The site on this CGNR zinc finger domain-containing protein, from a Gemmatimonadota bacterium, is a mostly helical surface crowded with arginines, with small nonpolar patches among them. A binder has to settle against many long, flexible, positively charged side chains that are already well solvated by water.

Target sequence: MPQSQQDIGGVLCVDFANGTDLPEGVDNPAAGRAVARFRVVIHRLLRAEALGEGAADRDLGRLNRILSQGQNHRGVLPAVRGYGWGWIGPAEDLARALWPVAWSAALLLTGPNLARLKCCDGCGRLFVDASRNRSRRWCDMQGCGNRAKVARHRQRVG

Starting minibinder, 63 residues: PENIEEMYTEEDIKELLKMRKKYKDNPGDYEKFLKIFKKEGFVEDEEEFIRLLKALKEYVKQQ

Predicted complex (target, then binder):
């Protein structure tokens, strides 16, 4: 089991794509709509990569526009131990809540975890397969995996 | 190519259809409507605005 799974990029954007919650600080309808629309874009982009179809140029374009908006606001901030990347300066843009998600997606797409990005055979959720030989097919081996095995058994005996 | 039901809530689609009707009644106000759609969070840029107008037109045809 690799020790660096939580240190590899992409966890935030996968969780964002799978979820429905608004980020902290989103408190108006315009910002909420922007978040919801970007969630569709990120989910579609990551699903296409997980299925081997490749990200659509339109979705990459939208990602890149959000990355461009946020890059002037990346900075080094103090952390509990040492320092970390954070977001600095005034944040008046509707898209501010999207910048960490866009950054996470860029790290996933340009890093080694892209090859481990999968879509669950059972429920369709996106996940990063941290298994040694990249053999997982379900997001939850105890839940979705078990349900798929039971369904196959019923078809075979019927 | 955009499925507006995936991208927007039913409430937002109703509002978008009202705004589309106002736009059709005032076609010279393109830049005004683009600014409104951006300010309200319906689109991020002009490319999305153009695609949304096309998708709304197709949505109305299918209703």
């Amino acid at each position: 089991m690799p020790q660096s799974q939580q240190d590899i990029g992409g966890v935030l954007c996968v969780d964002f794509a799978n979820g429905t919650d608004l980020p902290e600080g989103v408190d108006n309808p315009a910002a909420g709509r922007a978040v919801a629309r970007f969630r569709v874009v990120i989910h579609r982009l990551l699903r296409a990569e997980a299925l081997g179809e490749g990200a659509a140029d339109r979705d990459l374009g939208r990602l890149n526009r959000i990355l461009s908006q946020g890059q002037n606001h990346r900075g080094v901030l103090p952390a509990v131990r040492g320092y970390g990347w954070g977001w600095i300066g005034p944040a008046e843009d509707l898209a501010r809540a999207l910048w960490p998600v866009a950054w996470s997606a860029a790290l996933l797409l340009t890093g080694p975890n892209l090859a481990r990005l999968k879509c669950c055979d059972g429920c369709g959720r996106l996940f990063v397969d941290a298994s040694r030989n990249r053999s997982r097919r379900w997001c939850d081996m105890q839940g979705c995996g078990n349900r798929a095995k039971v369904a196959r058994h019923r078809q075979r005996v019927g | 190519p955009e499925n507006i039901e995936e991208m927007y809530t039913e409430e937002d689609i109703k509002e978008l259809l009202k705004m589309r009707k106002k736009y059709k009644d005032n076609p010279g106000d393109y830049e005004k409507f683009l600014k409104i759609f951006k300010k309200e969070g319906f689109v991020e840029d002009e490319e999305e605005f153009i695609r949304l107008l096309k998708a709304l037109k197709e949505y109305v045809k299918q209703q």

All structures and shifts in binding described here come from computation, not experiment. Each mutant is built from and compared with the baseline, the best design so far. Mutated residues always belong to the binder.

## Mutant 1: K35Q, E40H

In helix 2, K35 has no lasting target contact, while E40 makes a salt bridge and a backbone hydrogen bond to target R33. Predicted binding is essentially unchanged, and the starting design remains the baseline. Q35 stays free and H40 keeps only the hydrogen bond, suggesting that this salt bridge is dispensable.

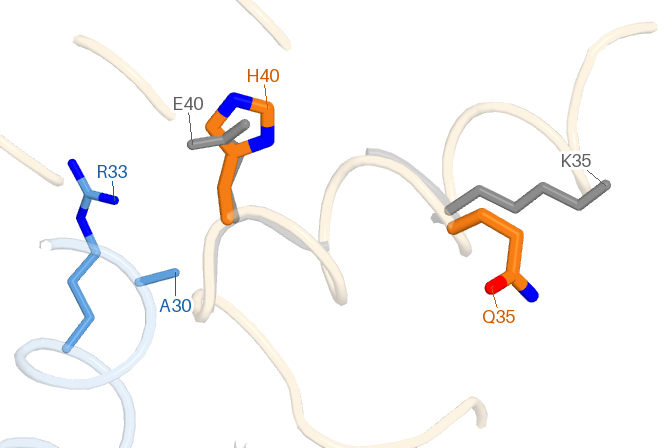
E40H and K35Q with target A30 and R33, showing old side chains in gray, new ones in orange and target residues in blue. In every panel, a dashed line is a polar contact in that particular model; the text counts only contacts that most of the models share.

## Mutant 2: E40H, V43L, E44H

E40H is now paired with two loop mutations. V43 grazes target R37, while E44 forms a salt bridge with it and rests against target I66. The mutant ranks far lower. It cannot be placed reliably on the target, so contacts cannot show which mutation is responsible.

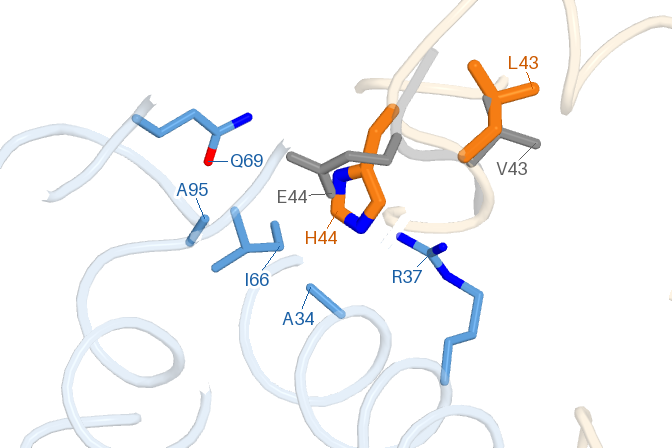
E44H and V43L overlaid on the baseline pose, with target R37, I66 and Q69.

## Mutant 3: M7W, E48W

Loop residue M7 lies against target R37 and V40, and E48 in helix 3 pairs with target R37 and R62. Predicted binding is weaker. W7 additionally reaches target V41 and R44, while W48 keeps its neighbors without the salt bridges. Binder D45 gains a bridge to R62, but binder E2 loses its bridge to R44. The added nonpolar contact apparently cannot repay the lost charge pairing.

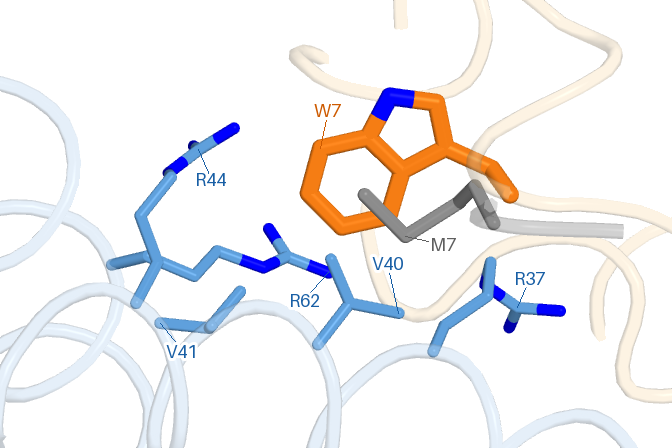
M7W with target R37, V40, V41 and R44.

## Mutant 4: E15M, L34I

Neither E15 in helix 1 nor L34 in helix 2 consistently touches the target. The mutant ranks level with the baseline and is not kept. M15 only brushes target R33 and I34 stays uninvolved, so both positions seem peripheral.

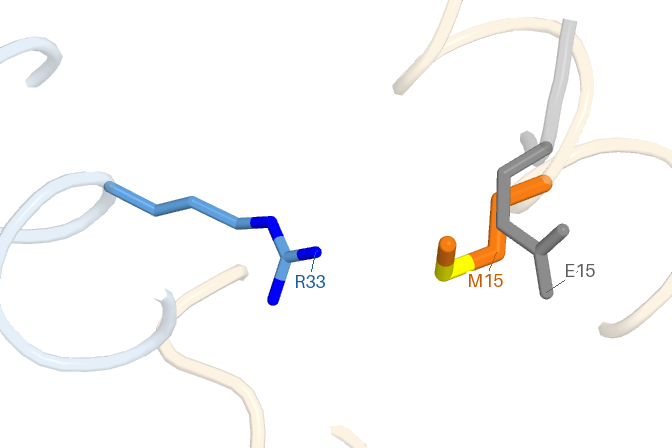
E15M with target R33.

## Mutant 5: E40H, V43L, R51E

The mutations beside target R33 and R37 return with one in helix 3, where binder R51 leans on target R58 and lies close to the like charges of R58 and R65. Predicted binding is stronger, and all three mutations enter the baseline.

E51 forms a salt bridge with target R62, and binder E47 now nestles against R65. H40 keeps the backbone hydrogen bond, and L43 only skims R37. Turning repulsion into attraction at position 51 is the likeliest explanation, although R51E is not tested alone.

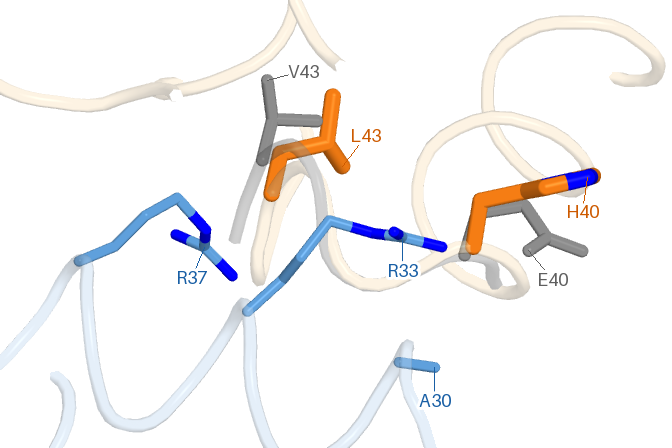
E40H and V43L with target A30, R33 and R37.

## Mutant 6: E2W, K39L

In the new baseline, E2 in the N-terminal loop bridges target R44, R58 and R62, while K39 in helix 2 grazes target A30. The pair is expected to reduce affinity sharply. No dependable binding mode emerges, plausibly because tryptophan cannot offset the charge of the arginine cluster.

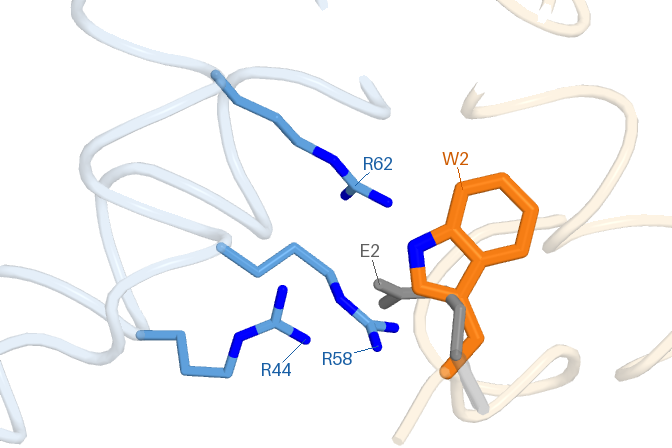
E2W with target R44, R58 and R62.

## Mutant 7: E2D, D12E

Both mutations preserve charge and alter length. E2 pairs with its target arginines, and D12 in helix 1 lies against target R33 in a salt bridge. Predicted binding is much weaker. D2 retains its bridges, whereas E12 touches R33 without one. Geometry at position 12 may therefore matter, though the shorter D2 could share the cost.

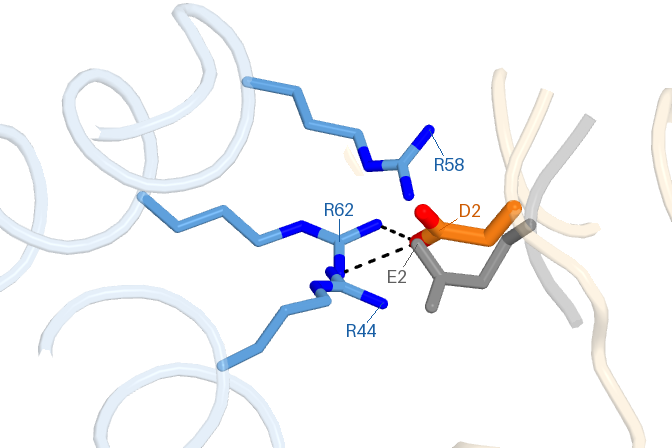
E2D with target R44, R58 and R62.

## Mutant 8: E2D, E51A

E2 is shortened again, and E51, which shares target R62 with it, is cut back to alanine. This mutant ranks lower. D2 holds target R58 and R62 but misses R44, A51 has no stable contact, and binder E47 loses its packing against target R65. A thinner network of salt bridges probably accounts for the drop.

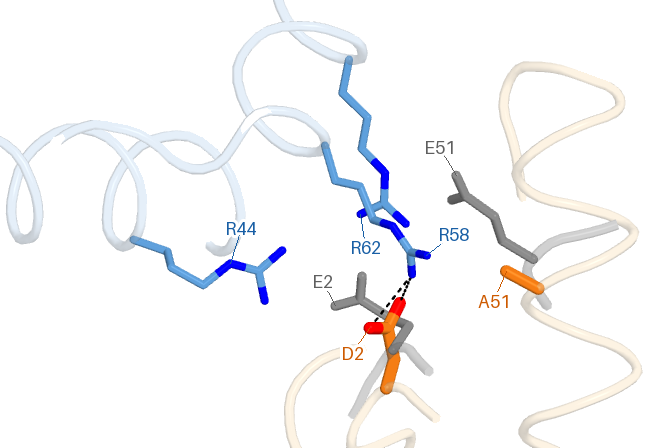
E2D and E51A with target R44, R58 and R62.

## Mutant 9: P1H, E6P, D12S

P1 brushes target R58, loop residue E6 covers target V40 and pairs with R44, and D12 pairs with target R33. The mutant ranks far below the baseline, and its placement is uncertain. Losing two acids is a plausible cause, and proline may also distort the loop.

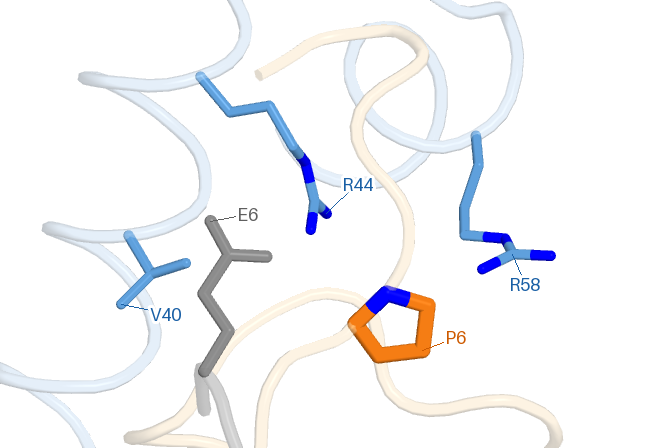
E6P overlaid on the baseline pose, with target V40, R44 and R58.

## Mutant 10: E6N, E44M

Neutral side chains replace two loop glutamates, E6 paired with target R44 and E44 with target R37. Predicted binding is far weaker, with no well-defined complex. The reduced negative charge may be responsible, but the two effects cannot be separated.

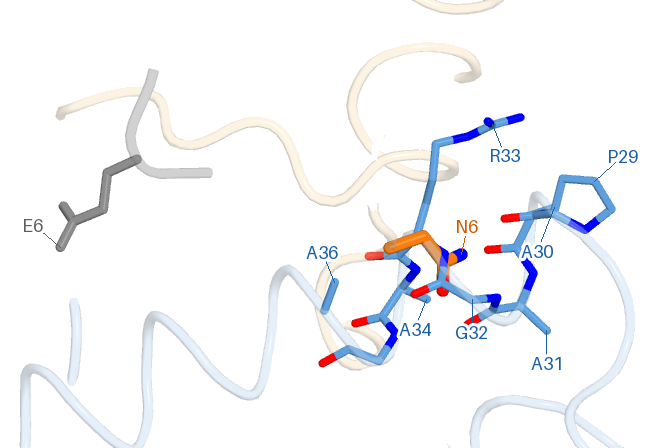
E6N overlaid on the baseline pose, with target residues P29 through A36.

## Mutant 11: Y8R, E47D

Loop residue Y8 rests on target R37, and E47 in helix 3 lies along target R65 in a salt bridge. These mutations are expected to reduce affinity greatly. The new contacts are unresolved, but R8 would bring a positive charge toward R37, and D47 has less reach.

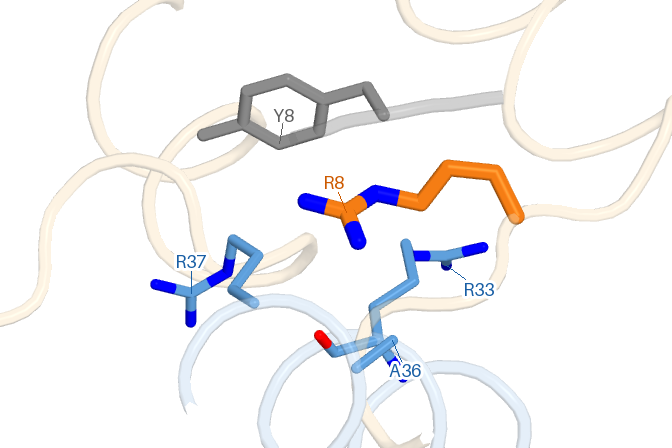
Y8R overlaid on the baseline pose, with target R33, A36 and R37.

## Mutant 12: E2N, F42Y

E2 engages the target's arginine cluster, while loop residue F42 sits against target R33 and makes a backbone hydrogen bond to R37. The result is weaker predicted binding. Y42 preserves both interactions and binder E48 gains packing against target R62, but N2 manages only a hydrogen bond to target R58. This points to the missing charge at position 2.

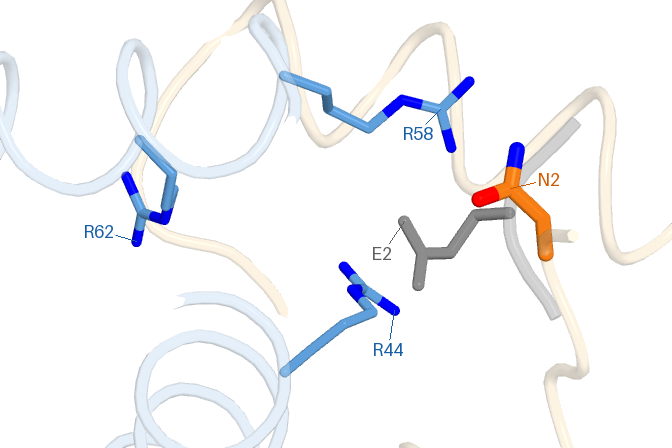
E2N with target R44, R58 and R62.

## Mutant 13: E2D, Y8W, E51Q

E2 and E51 both pair with target R62, and Y8 lies on target R37. The triple mutant ranks much lower and finds no reliable orientation. A shorter acid, a bulkier ring and a neutralized charge could each contribute.

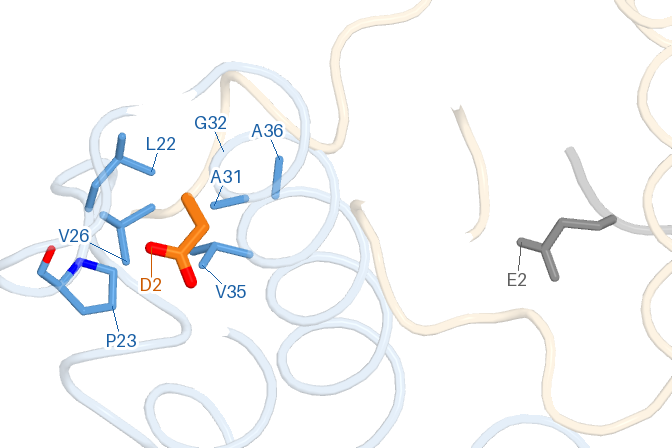
E2D overlaid on the baseline pose, with target residues including L22, P23 and V26.

## Mutant 14: E6R, L43S, E47R

E6 and E47 form salt bridges with target R44 and R65, respectively, and L43 lightly touches target R37. Predicted binding is far weaker, and no trustworthy arrangement appears. Both charge reversals would set arginine against arginine, making repulsion a likely cause.

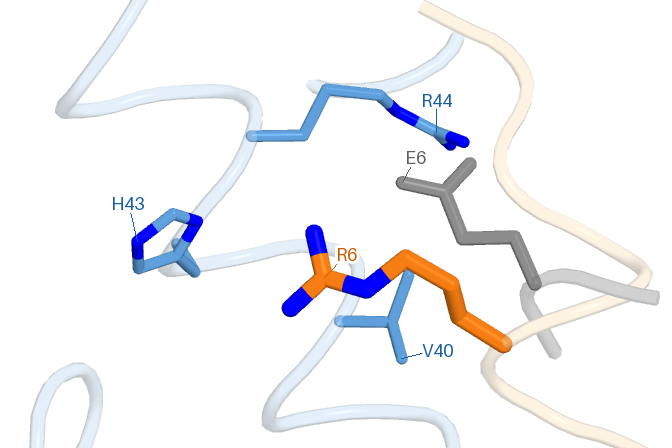
E6R overlaid on the baseline pose, with target V40, H43 and R44.

## Mutant 15: K39F, H40F

At the end of helix 2, K39 skims target A30 and H40 makes its backbone hydrogen bond to target R33. The two phenylalanines are expected to reduce affinity substantially. The modelled complex is too uncertain for its contacts to explain why.

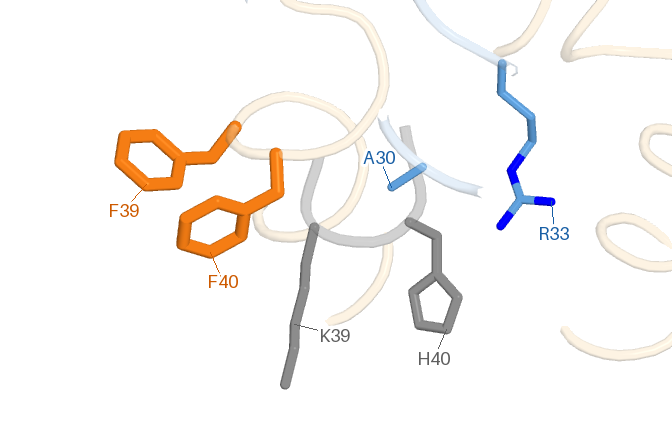
K39F and H40F overlaid on the baseline pose, with target A30 and R33.

## Mutant 16: D25E, H40E

D25 in helix 1 has no regular target partner, and H40, beside target R33, reverts to glutamate. The ranking hardly moves, so the baseline stays. E40 recovers its salt bridge to R33, while binder E47 loses packing against target R65. As in mutant 1, a charge at position 40 seems to add little.

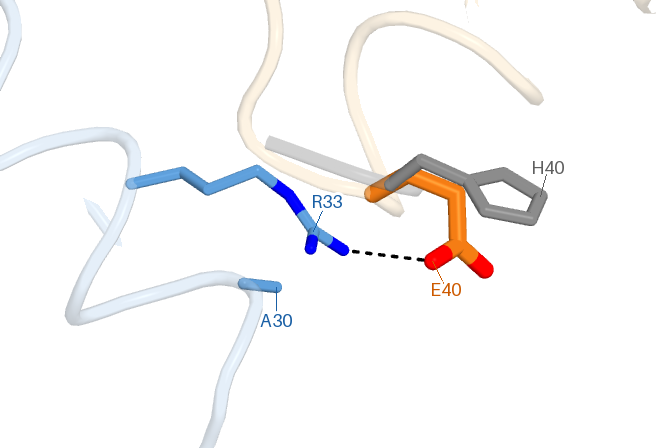
H40E with target A30 and R33.

## Mutant 17: K35Q, E44H

K35 makes no persistent target contact, and E44 pairs with target R37. The mutant ranks higher and becomes the baseline. Q35 remains free, and H44 gives up the salt bridge to rest against target I66.

The ring may suit this nonpolar patch, particularly as binder E48 still pairs with R37, but a contribution from K35Q is possible. E44H is also part of the much lower-ranked mutant 2, which lacks R51E and K35Q, so its effect may depend on the surrounding sequence.

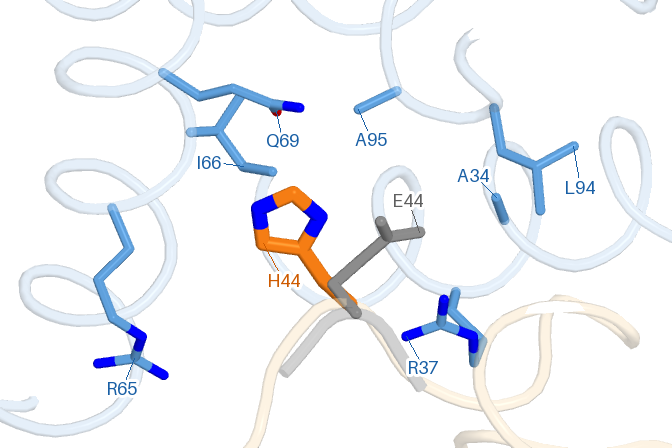
E44H with target R37, I66, L94 and A95.

## Mutant 18: K22E, K57E

K22 in helix 1 and K57 in helix 3 both lack stable target contacts. Reversing their charges is expected to enhance affinity, and both mutations are kept. Neither glutamate gains a target partner, so direct contacts do not explain the gain. The net charge falls by four units, which may strengthen long-range attraction to the positive site.

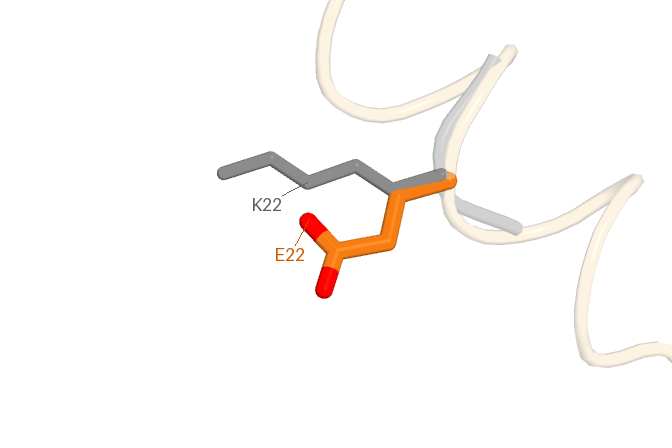
K22E, with no target residue near enough to draw.

## The final design and what the target wants

Mutant 18 is the best design overall and ranks far higher than the start. It carries K22E, K35Q, E40H, V43L, E44H, R51E and K57E, and its interface is predicted with confidence.

Final sequence: PENIEEMYTEEDIKELLKMRKEYKDNPGDYEKFLQIFKKHGFLHDEEEFIELLKALEEYVKQQ

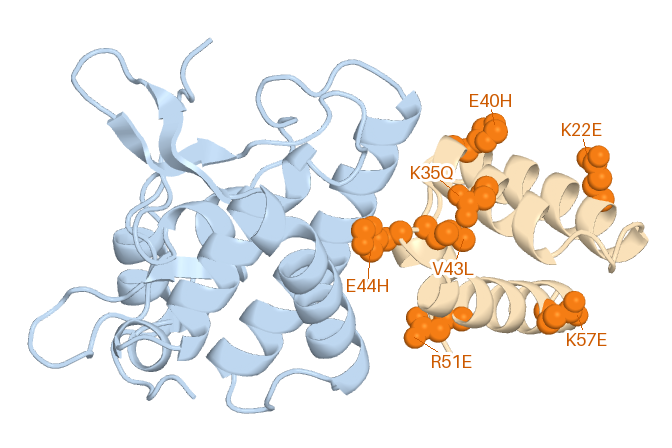
The final complex, with the target in pale blue, the binder in pale orange and side chains that differ from the start as orange spheres.

The predictions favor an acidic binder whose carboxylates reach particular target arginines. Binder E2 spans target R44, R58 and R62, with E6 also meeting R44 and D12 meeting R33. Binder D45 and E47 hold target R65, E48 links R37 and R62, and E51 joins R62. Extra negative charge outside the interface, at binder positions 22 and 57 together, is also favored.

Between these charges, the favored design uses nonpolar or ring-shaped side chains: binder M7 on target R37 and V40, Y8 on R37, F42 on R33 and H44 on I66. Binder positions 40 to 42 add backbone hydrogen bonds to target R33 and R37, with histidine and glutamate serving about equally at position 40.

The predictions disfavor designs that face the target's arginines with positive charge, replace the acids at binder positions 2, 6, 48 or 51, or put large hydrophobic residues at 39 and 40. Even mutants that swap aspartate and glutamate at positions 2, 12 or 47 rank lower, suggesting that reach matters as well as charge. Because the mutations come in combinations, these preferences for individual positions remain inferences.